# Mutating an antibody Fv against a cyanobacterial aldolase

The target is keto-hydroxyglutarate-aldolase/keto-deoxy-phosphogluconate aldolase from Cyanophyceae, possibly a single domain of it: MSNVQVSICIDDAHLSQIEQIAQKLQSSGMKVTQTLANIGIINGSISSEQLNHIAQIEGVETVERQQTYQLNPPSSHIQ

The starting Fv, with VH and VL each numbered sequentially, is: VH: QVQLQQSDAELVKPGASVKISCKASGYNFTIYAIHWVKQKPEQGLEWIGYISPSDGDTKYNEKFKGKATLTADKSSSTAYMQLNSLTSEDSAVYFCKMGRFLYWGQGTTLTVSS VL: DIVMTQSQKFMSTSLGNRVSVTCKASQNVEQIVAWFQQKPGQSPKTLIYSASYRASGVPDRFTGSGSGTDFTLTINNVQSEDLAEYFCQQFYGTPRTFGGGTKLEIK

Co-folded model of the target and the binder:
């Protein structure tokens, strides 16, 4: 399974356009599960191969891949 | 290489105004909001507001409305913060910042002294 | 305004130790919290965003945790270059408030 859970942070200058950005993310293969418009967060899942593509969409500041949190140095994780 | 280059330190008298610049390079200036932050010794960091460079839209911390005015010039890829009616309480280092998390300028020290 | 409280203003530790810097929000801010490091004479640098995600180039000995109102930055195996002040900031509300800072000293 190559799909990963992601959290997309939208730049403050694009908050008014968040619904259009969500549509662009969906068109790029993201399954959008939640849009938190007041704080600029779009949650969903996407193929891990597409992460670099969606990070380049105008208005996207960060793409955070959800993973198992550990207190020690990072180890491999299974998604 | 992304850079935010701020204008030089300023020494000004109470009651004056000052305009601090933040010149962006290495990316498309219109994509990310420019945030401004005030840092006083021992008082920490205060968020002033942001400007959207593409349309000039702004959001201010209410504490700084009337004190600070944010503008941007797309043709020079430069954001500006004007501070009015200066008092000693305005003496601080001021930072511009690209986006919420991306890059900080080097800071501009403002000293308001009689 | 959302108040971000860092109750530890100063901390002192030795090389190799684990330290934890805490930040408490006055209301639920979900996970919309970042941590910044400011070394003496420098601009702040982003360490952690969205409570637990390391920024690019940040060593994995820095970890963030928490959600809601209680947030922690943990530094494992403290190194001499970790001498800095550490700030939290919330982006859930306006104004985007910072914690008061925690200065870390290394013996």
């Amino acid at each position: 399974m190559s799909n990963v859970q992601v959290s997309i942070c939208i730049d403050d200058a694009h908050l008014s356009q968040i619904e259009q950005i969500a549509q662009k993310l969906q068109s790029s293969g993201m399954k959008v599960t939640q849009t938190l418009a007041n704080i600029g967060i779009i949650n969903g899942s996407i193929s891990s191969e597409q992460l670099n593509h969606i990070a380049q969409i105008e208005g996207v500041e960060t793409v955070e891949r959800q993973q198992t949190y550990q207190l020690n140095p990072p180890s491999s994780h299974i998604q | 290489q992304v850079q935010l280059q701020q204008s030089d330190a300023e020494l000004v008298k109470p009651g004056a105004s000052v305009k601090i610049s933040c010149k962006a390079s290495g990316y498309n200036f219109t994509i990310y909001a420019i945030h401004w932050v005030k840092q006083k010794p021992e008082q920490g960091l205060e968020w002033i507001g942001y400007i959207s460079p593409s349309d000039g839209d702004t959001k201010y911390n209410e504490k700084f409305k009337g004190k600070a005015t944010l503008t941007a010039d797309k043709s020079s890829s430069t954001a500006y913060m004007q501070l009015n009616s200066l008092t000693s309480e305005d003496s601080a280092v001021y930072f511009c910042k690209m986006g919420r998390f991306l890059y900080w300028g080097q800071g501009t020290t403002l000293t308001v002294s009689s | 305004d959302i108040v971000m409280t860092q109750s530890q203003k100063f901390m002192s530790t030795s090389l190799g130790n684990r330290v934890s810097v805490t930040c408490k929000a006055s209301q639920n801010v979900e996970q919309i919290v970042a941590w910044f490091q400011q070394k003496p004479g420098q601009s702040p640098k982003t360490l952690i965003y969205s409570a637990s995600y390391r920024a690019s180039g940040v060593p994995d000995r820095f970890t963030g945790s928490g959600s809601g109102t209680d947030f922690t930055l943990t530094i494992n195996n403290v190194q001499s270059e970790d001498l800095a002040e550490y700030f939290c900031q919330q982006f859930y509300g306006t104004p985007r408030t910072f914690g008061g800072g925690t200065k870390l000293e290394i013996k």

All structures and binding outcomes here are computer predictions, not measurements.

1. The first variant is VH p.Arg100Tyr, in CDR-H3. The arginine forms a salt bridge with target Asp12, packs against Cys9 and Asp12, and hydrogen-bonds to the Ile39 backbone, while its own backbone bonds to Glu61. The predicted outcome for engagement of the target is a large loss, so the starting design remains the incumbent. The variant cannot be placed reliably, but the likely problem is that tyrosine has no positive charge to offer Asp12.

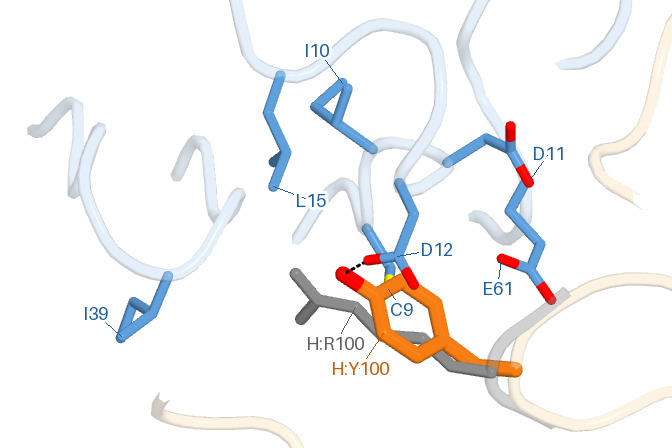
VH p.Arg100Tyr near target Cys9, Asp12, Ile39 and Glu61, with the old side chain gray, the new one orange and target residues blue. Each close-up shows one of several predicted models, with close polar atoms joined by dashes; the text goes by what most predictions agree on, which may be fewer bonds.

2. VH p.Arg100Trp puts an indole in place of the same arginine, the partner of target Asp12 and the Ile39 backbone. Introducing it sharply decreases predicted affinity, and it is dropped. Again no dependable pose emerges. Tryptophan can donate a hydrogen bond, but a rigid, neutral ring is probably a poor substitute for a flexible chain ending in a charge.

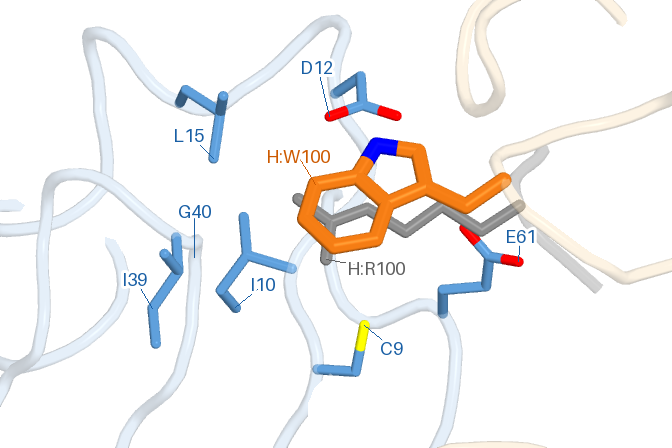
VH p.Arg100Trp, superposed on the earlier design's pose, near target Cys9, Asp12, Ile39 and Glu61.

3. VL p.Tyr49Asp changes a framework tyrosine that lies against target Thr62 and Glu64. The modelled grip neither tightens nor loosens appreciably, and the incumbent stays. The aspartate sits close to the like charge of Glu64, which should be unfavorable, so the contacts do not explain this tolerance.

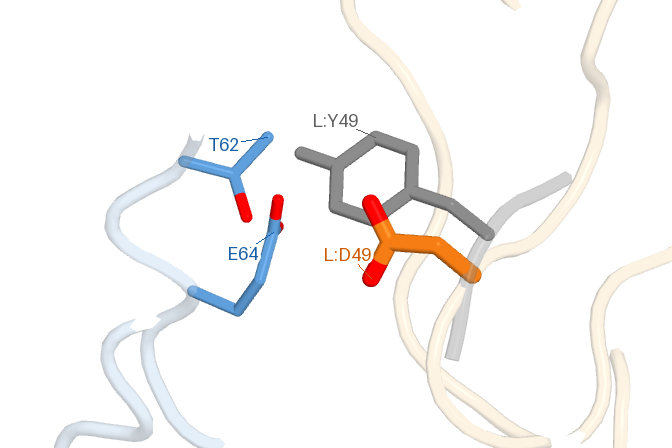
VL p.Tyr49Asp beside target Thr62 and Glu64.

4. VH p.Arg100Tyr/VL p.Tyr53Asn replaces both the arginine that pairs with target Asp12 and a CDR-L2 tyrosine resting on Glu64 and Arg65. The pair is predicted to make the binder far inferior to the incumbent, and neither mutation is kept. The pose is too uncertain to read contacts from. Losing the arginine was already very costly alone, so we learn little about VL Asn53.

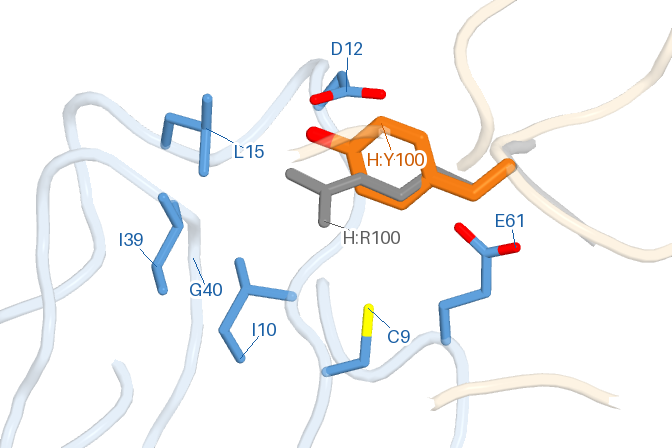
VH p.Arg100Tyr from the double variant, superposed on the earlier design's pose, near target Cys9, Asp12, Ile39 and Glu61.

5. VH p.Arg100Phe exchanges the arginine, with its salt bridge to target Asp12 and hydrogen bond to Ile39, for a nonpolar ring. This sequence is predicted to bind much more loosely and is discarded. It too lacks a reliable pose. Aromatics fare alike with or without a polar group, which suggests that the site needs arginine's charge, its shape or both.

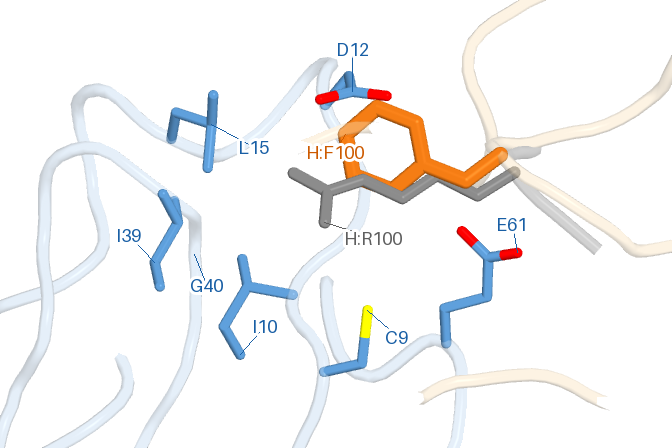
VH p.Arg100Phe, superposed on the earlier design's pose, near target Cys9, Asp12, Ile39 and Glu61.

6. VL p.Arg54Thr alters a CDR-L2 residue with no persistent target contact. The model estimates essentially no change in binding, and the incumbent stands. Threonine makes no lasting contact either, so this positive charge probably lies too far from the target's acidic residues to matter.

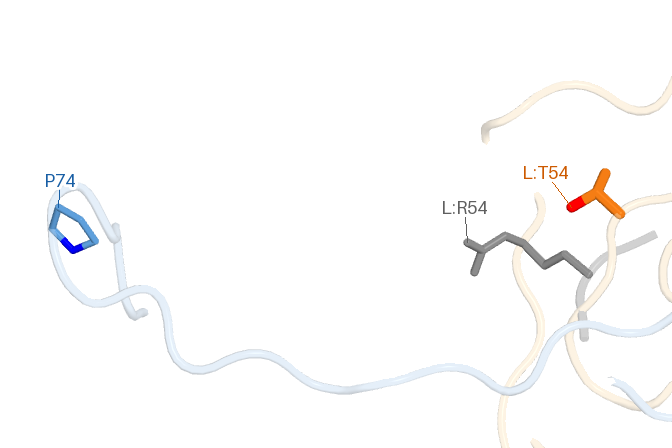
VL p.Arg54Thr with target Pro74.

7. VH p.Ile31Gly removes a CDR-H1 side chain that packs on target Glu58, at a position whose backbone hydrogen-bonds to His14. The predicted outcome for engagement is an improvement, and the variant becomes the incumbent. Glycine only grazes Asp11 and His14, so the contacts do not account for the gain. Possibly a hydrophobic group suits the neighborhood of Glu58 poorly, or the loop settles better with a freer backbone.

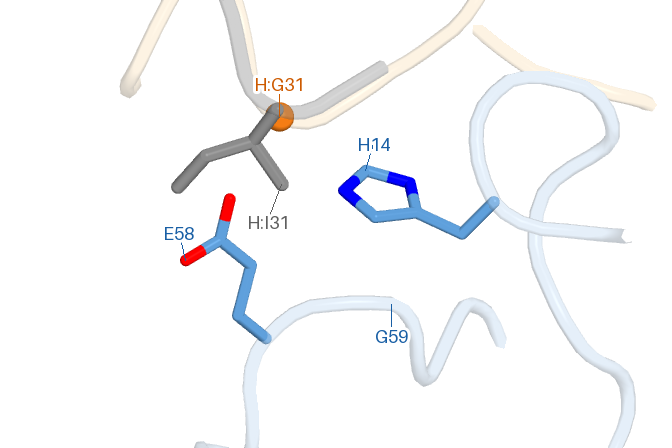
VH p.Ile31Gly near target His14, Glu58 and Gly59.

8. VH p.Leu102Lys changes a CDR-H3 leucine lying against target Glu61. Introducing it increases predicted affinity, and it joins VH Gly31 in the new incumbent. Lysine keeps the packing and adds a hydrogen bond to the Glu61 backbone. Elsewhere, VH Phe101 now packs on Glu61 and VL Ser50 on Glu64. Lysine probably suits this acidic strand because its aliphatic stem can stand in for leucine while its amine donates a bond. The positive charge may help too, although no salt bridge appears.

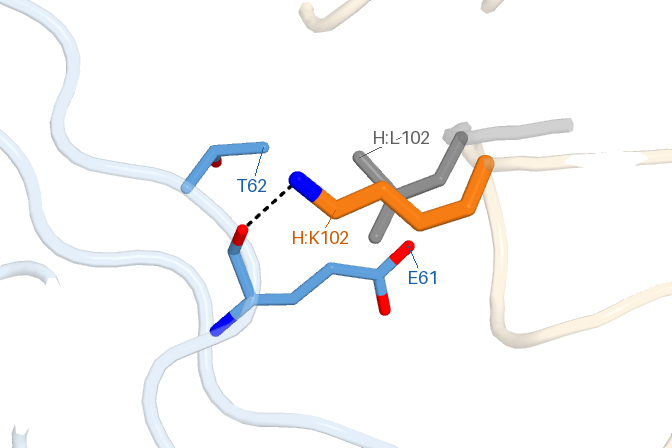
VH p.Leu102Lys beside target Glu61 and Thr62.

9. VH p.Tyr32Phe takes the hydroxyl off a CDR-H1 ring that contacts target Asp11 and Glu61. The modelled grip stays about the same, and the tyrosine is retained. Phenylalanine packs against the same residues, suggesting that the hydroxyl contributes little.

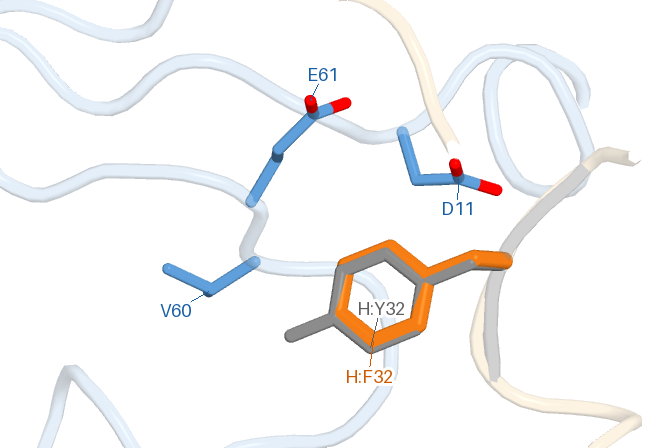
VH p.Tyr32Phe near target Asp11, Val60 and Glu61.

10. VL p.Pro95Ser replaces a CDR-L3 proline that has no stable contact with the target. In predicted binding, the variant is on par with the incumbent and does not displace it. Serine also stays clear of the target. VH Arg100 loses its packing on Glu61 and VH Phe101 its packing on Cys9, apparently at little cost.

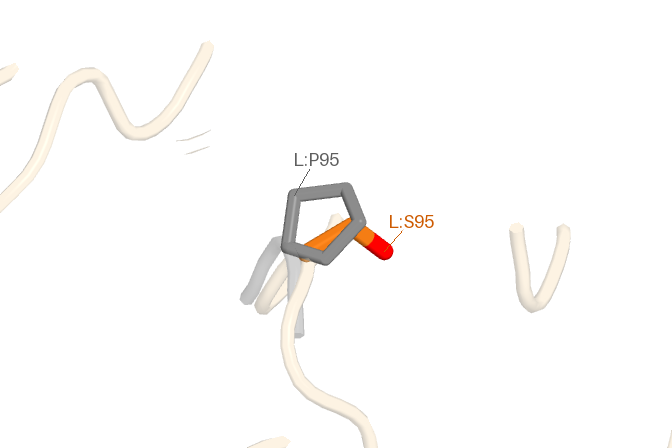
VL p.Pro95Ser, with the old binder superposed on the new pose and no target residue near enough to draw.

11. VL p.Ile32Ala/p.Pro95Ser combines that serine with the shortening of a CDR-L1 isoleucine that packs on target Ile39 and Ile41. The sequence is predicted to bind more tightly, and both mutations enter the incumbent. VL Ala32 still touches Ile39, VL Glu30 now packs there too, and VL Gln31 reaches Ile39 and Ile41. In exchange, VH Phe101 stops packing on Glu61, and VL Ser50 loses its packing and hydrogen bond with Glu64. Ser95 still makes no steady contact and was neutral alone, so the alanine is the likelier cause, though it is not tested separately. A smaller side chain may let more of CDR-L1 settle onto the hydrophobic patch.

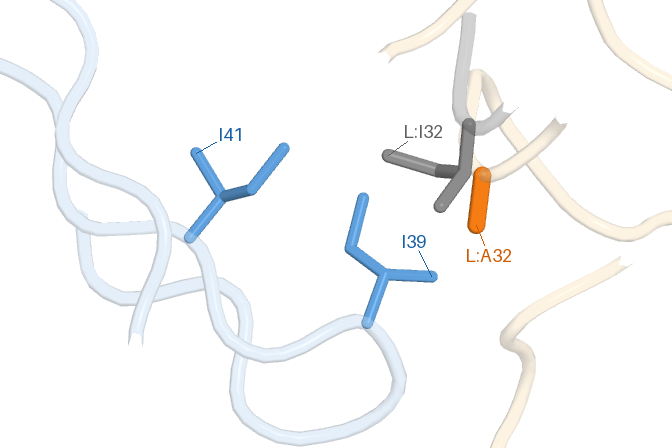
VL p.Ile32Ala beside target Ile39 and Ile41.

12. VH p.Gly99Ile adds a branched side chain in CDR-H3, where glycine just brushes target Asp11 and Glu61. The model estimates that binding is greatly diminished, and the glycine stays. No trustworthy pose is found. Isoleucine may crowd those acidic residues, or bend the loop so that neighboring VH Arg100 is displaced.

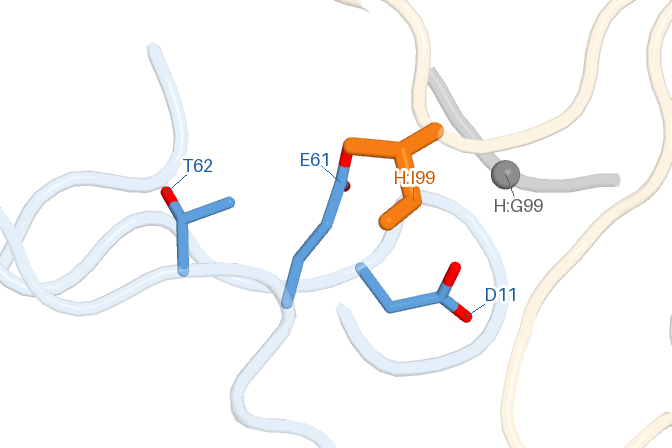
VH p.Gly99Ile near target Asp11, Glu61 and Thr62.

13. VL p.Tyr53Asn/p.Phe91Tyr changes the CDR-L2 tyrosine, now packed on target Glu64, and a CDR-L3 phenylalanine in light contact with Asp12, Asn38 and Ile39. The predicted outcome for engagement is a large loss, and the incumbent holds. VL Asn53 only skims Glu64, and VL Tyr91 keeps no consistent contact. VH Arg100 gains a hydrogen bond to the Ile10 backbone, but VL Glu30 and Gln31 come off the Ile39 and Ile41 patch. That retreat may explain the loss, though this variant alone cannot assign it to either mutation.

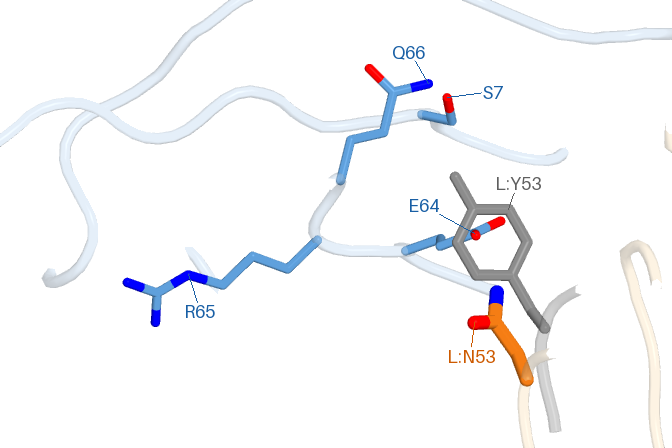
VL p.Tyr53Asn from the double variant, near target Ser7, Glu64, Arg65 and Gln66.

14. VL p.Tyr53Asn on its own replaces just the ring that rests on target Glu64. Introducing it decreases predicted affinity, so it is not carried forward. Asparagine still packs on Glu64, but presumably covers it less well than a broad ring does. The loss is smaller than in variant 13, implying that VL p.Phe91Tyr added to the damage there, perhaps because its hydroxyl is hard to accommodate.

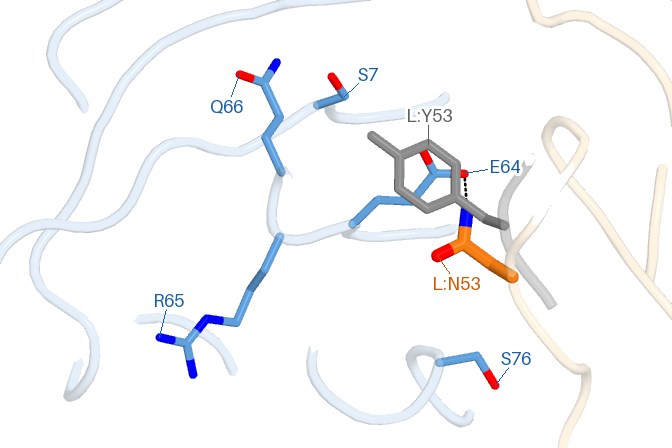
VL p.Tyr53Asn near target Ser7, Glu64, Arg65, Gln66 and Ser76.

15. VL p.Tyr92Leu replaces a CDR-L3 tyrosine that hydrogen-bonds to target Asn38 and packs on Asn38 and Ile39. The modelled grip loosens greatly, and the incumbent is kept. Leucine makes only glancing contact with Ile39. As in variant 13, VH Arg100 picks up the Ile10 backbone while VL Glu30 and Gln31 leave the hydrophobic patch. The tyrosine probably both anchors this target loop and helps seat CDR-L1 beside it, for which hydrophobicity alone seems insufficient.

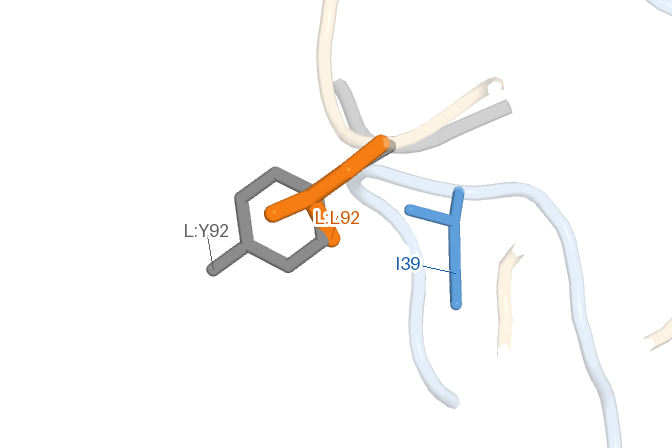
VL p.Tyr92Leu beside target Ile39, with the old binder superposed on the new pose.

The best design is variant 11, carrying VH p.Ile31Gly/p.Leu102Lys and VL p.Ile32Ala/p.Pro95Ser. It has a confidently modelled interface and is predicted to bind far better than the starting Fv.

Its sequence is: VH: QVQLQQSDAELVKPGASVKISCKASGYNFTGYAIHWVKQKPEQGLEWIGYISPSDGDTKYNEKFKGKATLTADKSSSTAYMQLNSLTSEDSAVYFCKMGRFKYWGQGTTLTVSS VL: DIVMTQSQKFMSTSLGNRVSVTCKASQNVEQAVAWFQQKPGQSPKTLIYSASYRASGVPDRFTGSGSGTDFTLTINNVQSEDLAEYFCQQFYGTSRTFGGGTKLEIK

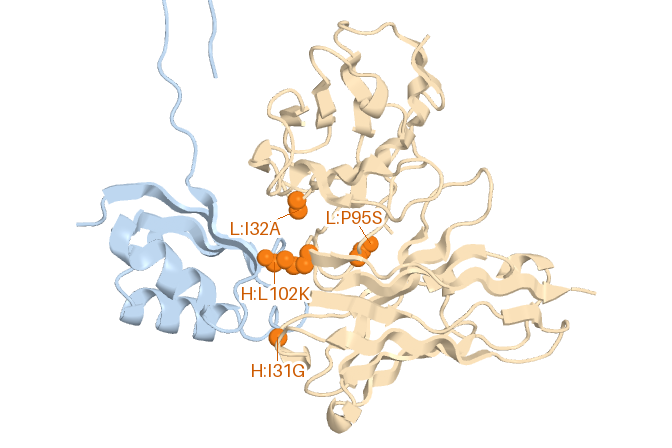
The final complex, with the target pale blue, the binder pale orange and the side chains that differ from the start shown as orange spheres.

The predictions favor a binder that meets this target's acidic residues with positive charges and hydrogen-bond donors. Target Asp12 forms salt bridges with VH Arg100 and VL Arg96, hydrogen-bonds to VH His35 and packs against VH Tyr50. Of these, only Arg100 was varied, and no aromatic tried could replace it. Target Glu61 bonds to the CDR-H3 backbone, and lysine is preferred to leucine beside it at VH 102.

Around target Asn38, Ile39 and Ile41, the predictions favor tyrosine at VL 92, probably phenylalanine at VL 91, and a small residue at VL 32 that leaves room for its neighbors to pack. Against Glu64, tyrosine does better than asparagine at VL 53. Glycine is preferred to isoleucine at VH 31 and, strongly, at VH 99. The substitutions tried at VH 32 and VL 49, 54 and 95 make little difference. The changes to avoid are those that remove the VH 100 arginine, add bulk just before it, or draw CDR-L1 away from Ile39 and Ile41.